Q: The target is a VapC family toxin from a type II toxin-antitoxin system of Alphaproteobacteria: MILLDTNVISELMRENPDPDVARWFSLNDGDAALPAIAVAELAFGIAKLPEGARRNALGQRLVEWRLRFADRSPGFTSNTAMLYGEIMANARRGGHNMAIPDAQIAAIALEHDCALATRNGRDFATTSVALINPWHAA

The starting nanobody, numbered sequentially along its chain, is: QVQLQESGGGLVQPGGSLRLSCIASGRTSSLALVGWFRQVPGKERTFVSGIDLLIPKNYYVNSVKGRFTISRDRAKNTVYLQMNSLKPEDTAVYYCAAELRGDNTAYWGQGTQVTVSS

Here is the predicted structure of the unmutated complex.
């Protein structure tokens, strides 16, 4: 199972996604998973938009994604929370200010033994999470 | 287990109306998110309309805005899709999909055929 970071899902929700990302997803969509933390980030990003056509279009795409991936949408639990604490403490010891959502997604990936698809692998460099960059998947 | 059952499909002339129903039965869980998708043979399912029951908000794709209305009957645990001003391009199998409260699983109905022809 491959966990999708927020930036991968955002790209796929665009009208004209990067062709490499779209191709990667078409080959891997059966193994893809939608973490609840990525949904939270997307929901916040959409809710910040002014009322209008763009907000409505993105909202409907997020509803479609949630329904299509509901059975592969791992959440943040107390088990995940223990892993999150270790990830954040380790990042801090390494002098890295890891963003809370990134550490939460990384914790979900470790709990479920998933690779993480992300554009920004450097944000996860202090973790043991296996990383995939769909922009450069070759 | 949870089962979704669609009903209300059929044959209708252009400009006509149909009301689709999606009834959730089984465990005592309540609906949290419901969507309608449609599929034309040889193509993938496409999103039509959705209703978020926790953050009350309805969603419609542009091609059905103003013609279709999604609603719910809480007492019957049922979601409706009222389809007015139907066009031949609305011809498809319509599926409902639902997520229940406290459940991380999507449930899908078996589909109901809508045919719009003169």
């Amino acid at each position: 199972m491959i966990l999708l970071d927020t930036n991968v899902i955002s790209e796929l929700m665009r009208e004209n996604p990067d062709p490499d990302v779209a191709r990667w997803f078409s080959l891997n969509d059966g193994d893809a998973a939608l973490p609840a933390i990525a949904v939270a980030e997307l929901a916040f990003g959409i809710a910040k938009l002014p009322e209008g056509a763009r907000r409505n279009a993105l909202g409907q795409r997020l509803v479609e994604w949630r329904l299509r991936f509901a059975d592969r949408s791992p959440g943040f639990t107390s088990n995940t929370a223990m892993l999150y604490g270790e990830i954040m403490a380790n990042a801090r010891r390494g002098g890295h200010n890891m963003a809370i959502p990134d550490a939460q997604i990384a914790a979900i990936a470790l709990e479920h033994d998933c690779a993480l698809a992300t554009r920004n692998g450097r944000d996860f460099a202090t973790t043991s999470v296996a990383l995939i960059n769909p922009w450069h998947a070759a | 287990q949870v089962q979704l059952q669609e009903s209300g499909g059929g044959l209708v002339q252009p400009g006509g109306s149909l009301r689709l129903s999606c009834i959730a039965s089984g465990r005592t869980s309540s609906l949290a998110l419901v969507g309608w998708f449609r599929q034309v043979p040889g193509k993938e399912r496409t999103f039509v309309s959705g209703i978020d029951l926790l953050i009350p908000k309805n969603y419609y794709v542009n091609s059905v805005k103003g013609r279709f209305t999604i609603s719910r009957d809480r007492a019957k645990n049922t979601v409706y899709l009222q389809m007015n001003s139907l066009k031949p391009e609305d011809t498809a199998v319509y599926y409902c999909a639902a997520e229940l409260r406290g459940d991380n699983t999507a449930y899908w109905g078996q589909g109901t055929q809508v045919t719009v022809s003169s």

A: Every structure and binding effect here is computed, not measured.

Q: What does p.Tyr59Phe + p.Asn104Ile + p.Thr105Ile do to the nanobody?

A: It comes out far behind in the prediction. In the parent sequence, Tyr59 of CDR2 lies against target Gly59, Gln60 and Val63. In CDR3, Asn104 hydrogen-bonds to the backbone of target Ser73, and Thr105 grazes target Ala70 and Asp71. All three mutations remove polar groups, but the mutant cannot be placed reliably, so its contacts are unknown.

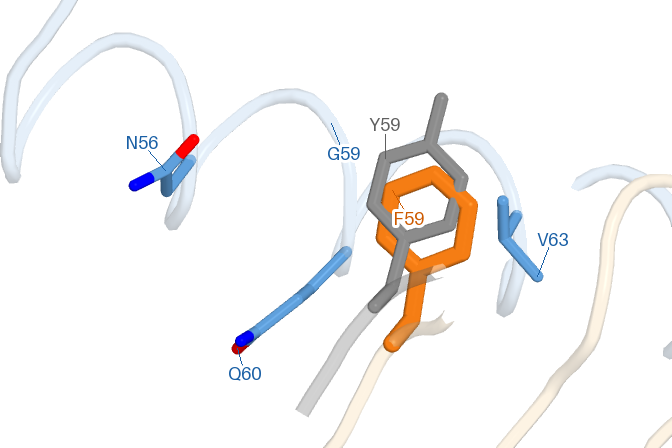
Binder p.Tyr59Phe beside target Gly59, Gln60 and Val63, with the old side chain gray, the new one orange and target residues blue. These views use one predicted model apiece and draw its polar contacts as dashes; only those that persist from model to model count as bonds in the text.

Q: And p.Leu33Phe + p.Asp52Asn + p.Thr105Arg?

A: This is a much poorer predicted binder, with an uncertain pose. Leu33 of CDR1 normally nestles against target Val63, Arg66 and Leu67, while Asp52 of CDR2 forms a salt bridge with that arginine. A bulky ring may crowd the patch, and neutral asparagine cannot keep the charge pairing.

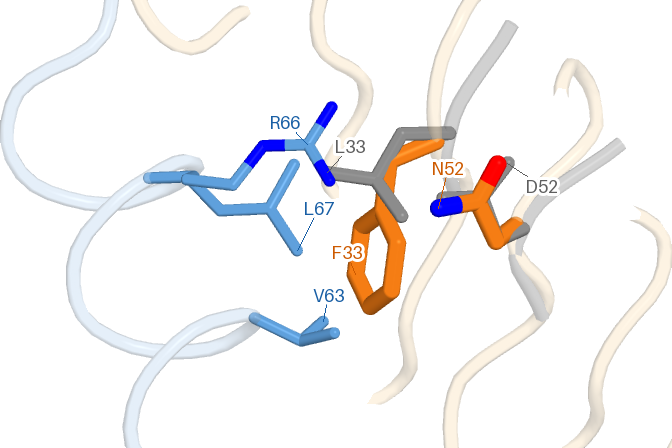
Binder p.Leu33Phe + p.Asp52Asn, overlaid on the parent pose, near target Val63, Arg66 and Leu67.

Q: How does p.Tyr59Trp + p.Ala97Tyr fare?

A: It is predicted to impair binding severely. Binder Tyr59 already rests on a target helix, and Ala97 of CDR3 just reaches target Leu67. Larger rings may not fit, though no dependable pose shows whether either clashes.

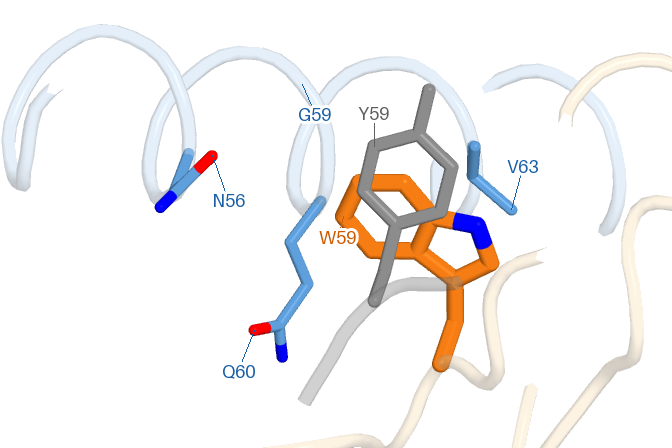
Binder p.Tyr59Trp with target Asn56, Gly59, Gln60 and Val63.

Q: What about p.Leu33Tyr + p.Ala97Pro?

A: The prediction puts it far behind, without a clear placement. Both original side chains border target Leu67. Tyrosine may be too large there, and proline, lacking a backbone NH, could disturb the strand entering CDR3.

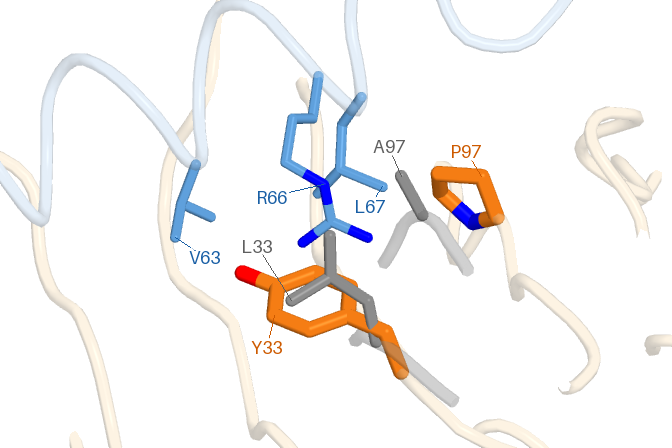
Binder p.Leu33Tyr + p.Ala97Pro near target Val63, Arg66 and Leu67.

Q: What happens with p.Asp52Asn + p.Tyr59Phe?

A: It is a poorer predicted binder, though less drastically so. The binder gives up a charge paired with target Arg66 and the hydroxyl of the ring beside target Gln60. Either could matter, and the pose is too uncertain to say which.

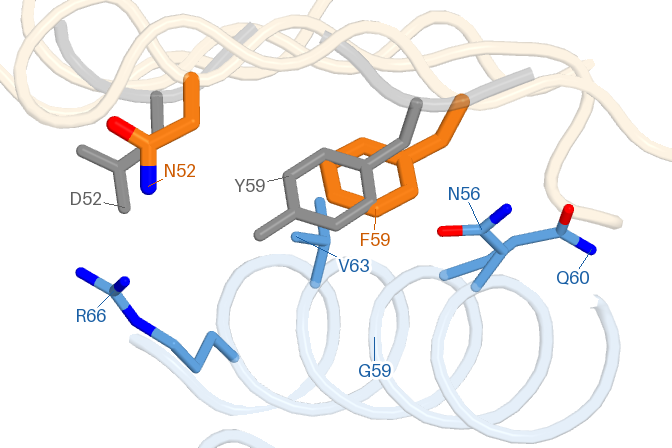
Binder p.Tyr59Phe + p.Asp52Asn near target Gln60, Val63 and Arg66.

Q: And p.Asp52Arg + p.Ala97Ile + p.Glu99Trp?

A: Binding is predicted to be greatly impaired, and no reliable pose emerges. Binder Asp52 and Glu99 both form salt bridges with target Arg66. This mutant removes both acids and introduces a positive charge, which plausibly repels that arginine.

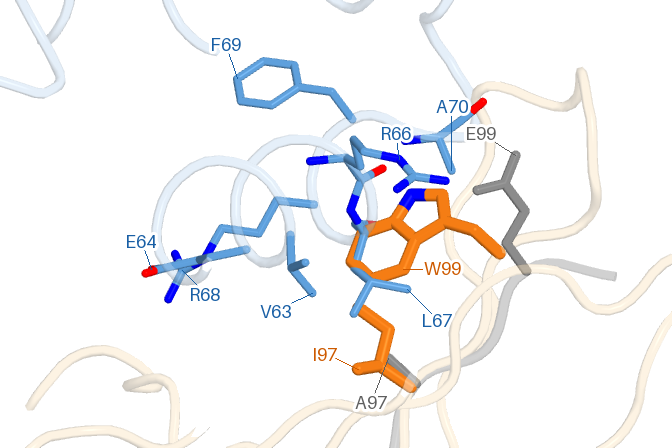
Binder p.Glu99Trp + p.Ala97Ile, overlaid on the parent pose, near target Arg66, Leu67 and Ala70.

Q: What comes of p.Asn104Pro + p.Thr105Lys?

A: It comes out ahead in the prediction and becomes the parent sequence. The hydrogen bond to target Ser73 disappears; binder Pro104 only brushes target Ala70, and Lys105 target Asp71. These slight contacts do not explain the gain. Proline might stiffen CDR3, or lysine might suit the nearby acid, although no salt bridge appears.

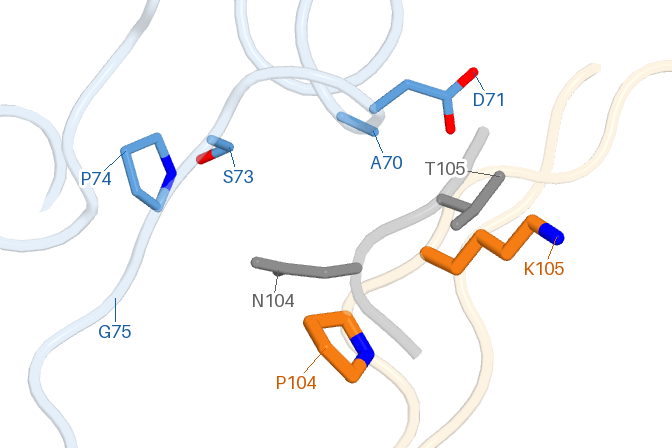
Binder p.Asn104Pro + p.Thr105Lys near target Ala70, Asp71 and Ser73.

Q: How about p.Lys57Arg + p.Glu99Ala + p.Leu100Asp?

A: This is predicted to improve binding, and all three mutations carry forward. Like the lysine before it, Arg57 in CDR2 hydrogen-bonds to target Asn56 and sits near the positive target Arg55, but it adds a salt bridge with target Glu51, perhaps through its longer reach.

Binder Ala99 gives up the salt bridge to target Arg66, and position 100 has no lasting contact before or after. Meanwhile, binder Lys105 gains a backbone-to-backbone hydrogen bond with target Ala70, and Ala106 settles against target Asp71. A smaller residue 99 may let CDR3 lie closer, but no single mutation can take the credit.

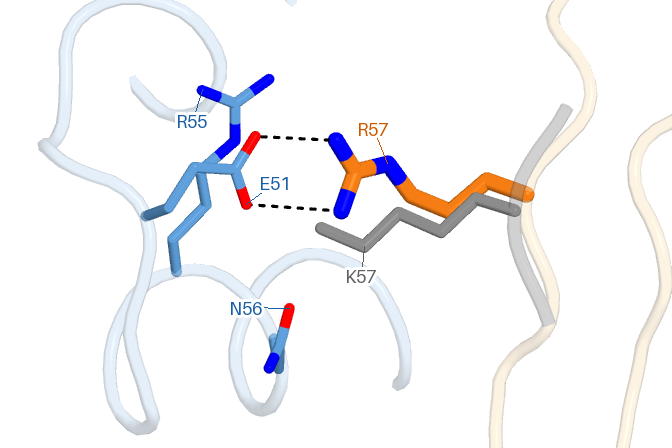
Binder p.Lys57Arg with target Glu51, Arg55 and Asn56.

Q: What does p.Gly102Tyr + p.Asp103Glu do?

A: It gives a better predicted binder, the new parent sequence. Neither CDR3 position touches the target consistently, before or after, so the contacts offer no explanation. An effect on loop shape is possible.

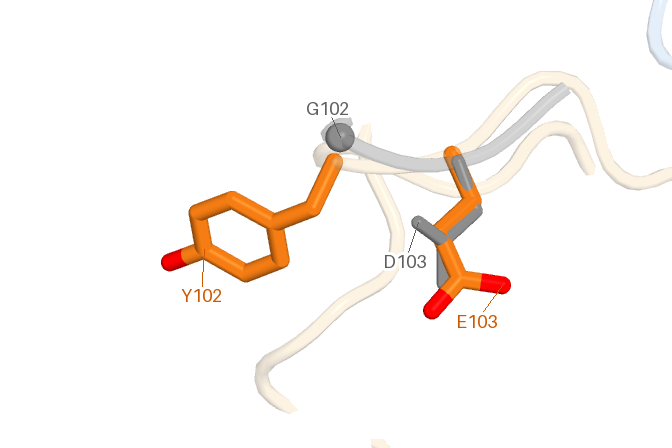
Binder p.Gly102Tyr + p.Asp103Glu, with no target residue close enough to draw.

Q: And p.Leu33Ile + p.Ala106Val?

A: In the prediction it comes out behind. Binder Ile33 keeps target Arg66 and Leu67 but loses Val63, perhaps because it branches closer to the backbone than leucine. Binder Val106 meets target Ala70 and Asp71 as alanine does, and Pro104 now leans on that aspartate, without making up the difference.

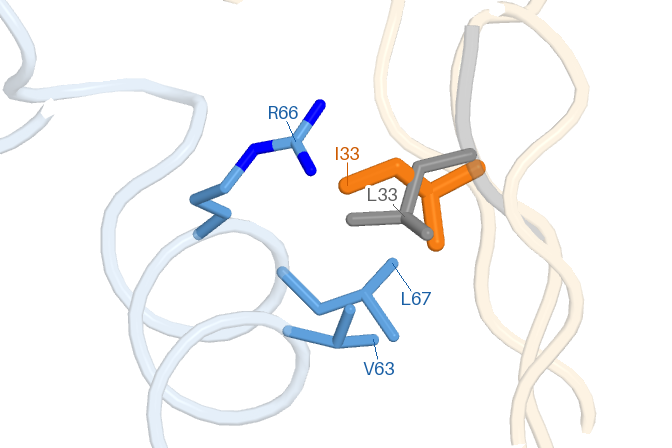
Binder p.Leu33Ile against target Val63, Arg66 and Leu67.

Q: What about p.Gly35Tyr + p.Pro104Gln?

A: Predicted binding is badly impaired, and the placement is unreliable. Gly35 of CDR1 lies just within reach of target Leu67, where a ring may lack room. Replacing binder Pro104, which skims target Ala70, Asp71 and Ser73, could also loosen CDR3.

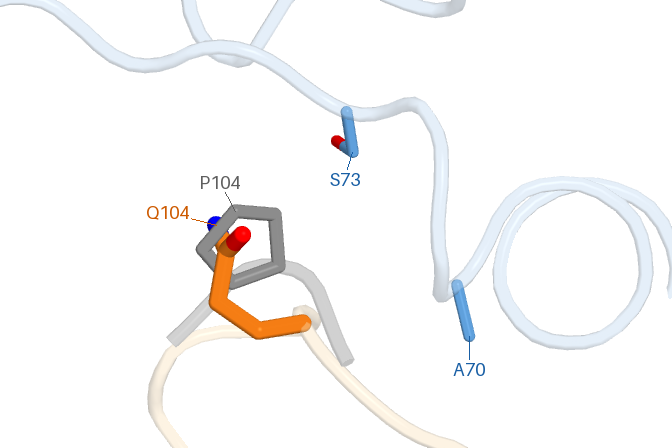
Binder p.Pro104Gln near target Ala70 and Ser73.

Q: How does p.Leu33Asn + p.Ala106Val compare?

A: It is a far poorer predicted binder. Binder Asn33 retains only target Leu67, which framework Phe47 no longer contacts, and binder Glu44 approaches the like-charged target Asp29. Val106 keeps alanine's contacts. Since the Ile33 mutant also carries Val106, the steeper drop points to asparagine, probably too short and polar for this greasy patch.

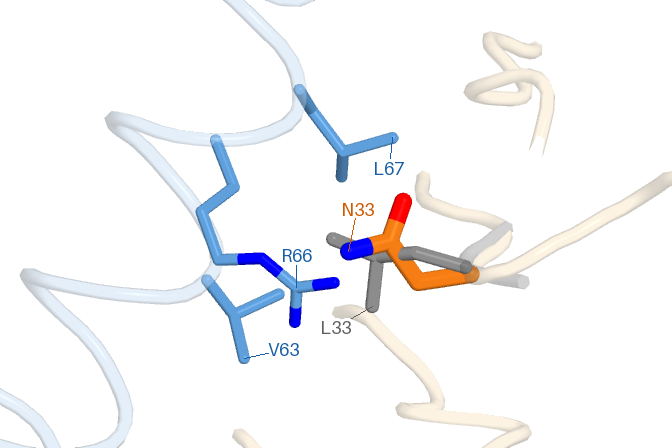
Binder p.Leu33Asn with target Val63, Arg66 and Leu67.

Q: And p.Leu33Lys + p.Val34Gly + p.Asp52Thr?

A: This comes out far behind in the prediction, with no trustworthy pose. A positive charge replaces the leucine beside target Arg66, while that arginine loses its acidic partner. Binder Val34 scarcely reaches target Leu67, but glycine there might destabilize the fold.

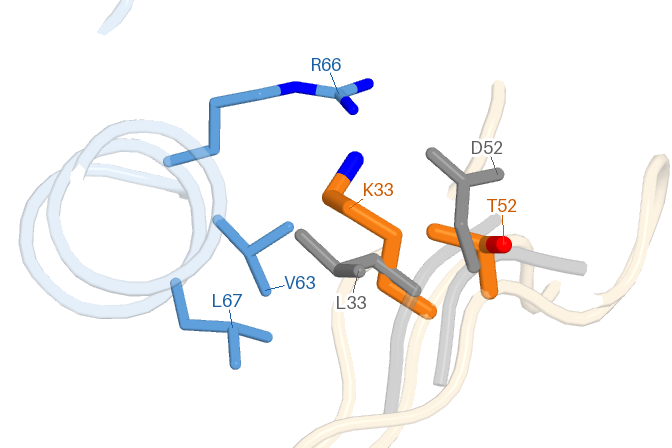
Binder p.Leu33Lys + p.Asp52Thr near target Val63, Arg66 and Leu67.

Q: What is the effect of p.Pro104Ile + p.Lys105Ile?

A: It is predicted to impair binding sharply. Yet binder Ile104 rests against target Asp71, Arg72 and Ser73 more fully than proline, and Ile105 keeps the backbone bond to target Ala70. The contacts do not account for the loss; greasy side chains may simply suit this polar stretch poorly.

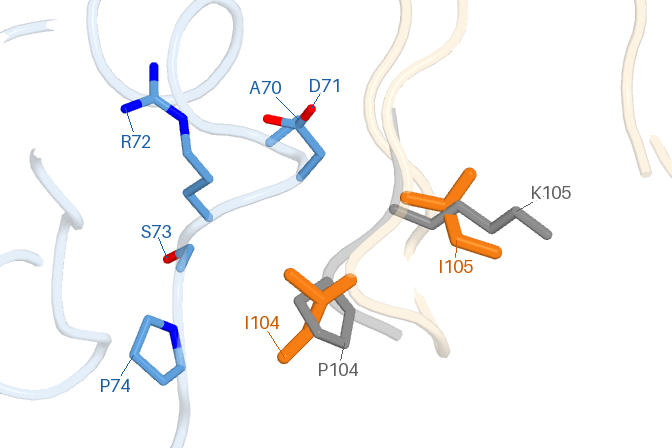
Binder p.Pro104Ile + p.Lys105Ile along target Ala70, Asp71, Arg72 and Ser73.

Q: How about p.Asp52Phe + p.Arg57Gly?

A: The result is a much poorer predicted binder. Binder Phe52 trades the salt bridge with target Arg66 for contact with target Val63, and Gly57 loses the links to target Glu51 and Asn56. Added hydrophobic contact apparently cannot replace these polar interactions.

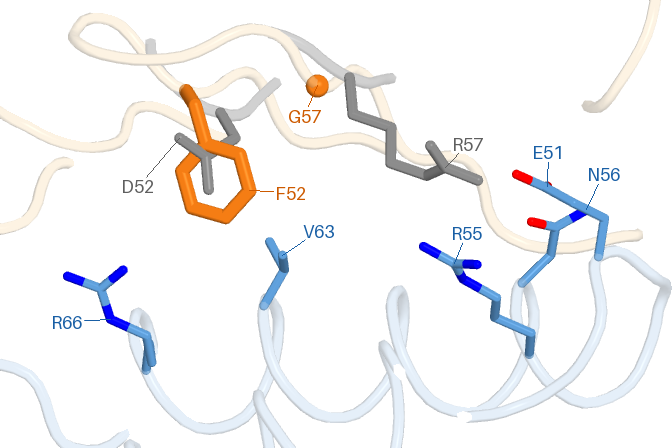
Binder p.Arg57Gly + p.Asp52Phe near target Glu51, Asn56, Val63 and Arg66.

Q: What happens with p.Leu33Arg + p.Gly35Tyr + p.Ala97Val?

A: The mutant comes out far behind in the prediction and adopts a different pose. All three positions leave target Leu67. Binder Arg33 pairs with target Asp20, Tyr35 hydrogen-bonds to target Asp20 and Arg23, and Val97 meets target Pro19. The added bulk and charge probably no longer fit the original site.

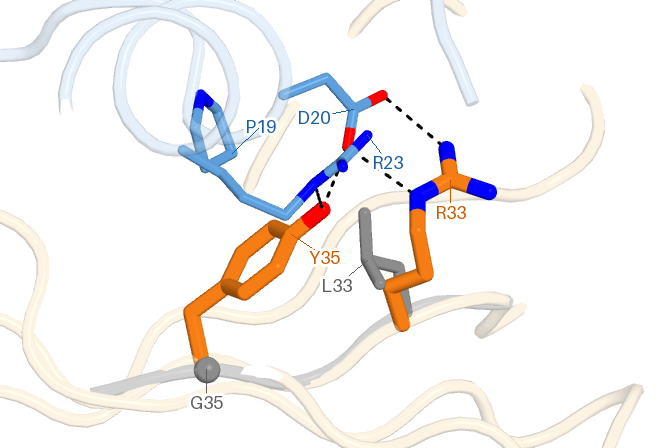
Binder p.Leu33Arg + p.Gly35Tyr near target Pro19, Asp20 and Arg23, with the old binder overlaid on the new pose.

Q: And p.Leu33Gln + p.Ala99Phe?

A: A large impairment of binding is predicted, with the pose unresolved. Glutamine puts a polar group where leucine covers target Val63 and Leu67. Phenylalanine may crowd the spot where binder Ala99 lightly meets target Arg66, Leu67 and Ala70.

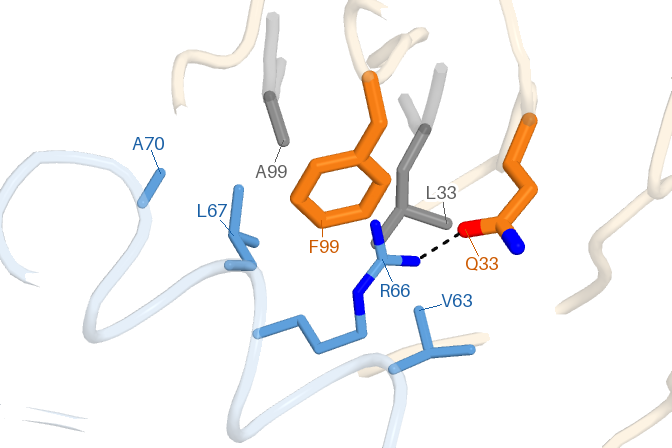
Binder p.Ala99Phe + p.Leu33Gln near target Val63, Arg66, Leu67 and Ala70.

Q: Which design is best overall?

A: It carries p.Lys57Arg + p.Glu99Ala + p.Leu100Asp + p.Gly102Tyr + p.Asp103Glu + p.Asn104Pro + p.Thr105Lys, and is a far better predicted binder than the start, with a confidently modelled interface: QVQLQESGGGLVQPGGSLRLSCIASGRTSSLALVGWFRQVPGKERTFVSGIDLLIPRNYYVNSVKGRFTISRDRAKNTVYLQMNSLKPEDTAVYYCAAADRYEPKAYWGQGTQVTVSS

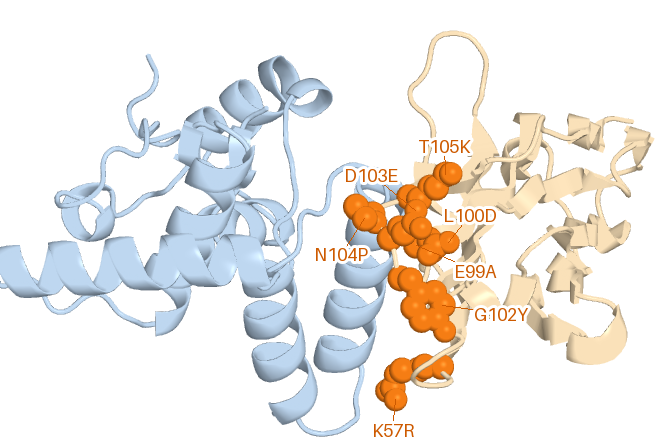
The final complex, with the target pale blue, the binder pale orange and side chains that differ from the start as orange spheres.

Q: What does this target want from a binder?

A: The predictions favor hydrophobic cover for the target helix around Val63 and Leu67, supplied by binder Leu33, Tyr59 and framework Phe37 and Phe47. Around it, they favor complementary charges: binder Asp52 for target Arg66 and Arg57 for target Glu51. Hydrogen bonds to the target backbone complete the interface, from binder Arg45 to target Arg68 and Lys105 to target Ala70, with Ala106 resting alongside.

They disfavor mutants that replace binder Leu33, Asp52 or Tyr59, add bulk at 35, 97 or 99, or put isoleucines in place of Pro104 and Lys105. Because mutations always come in combination, these preferences are inferences, and the contributions of binder Asp100, Tyr102 and Glu103 remain unexplained.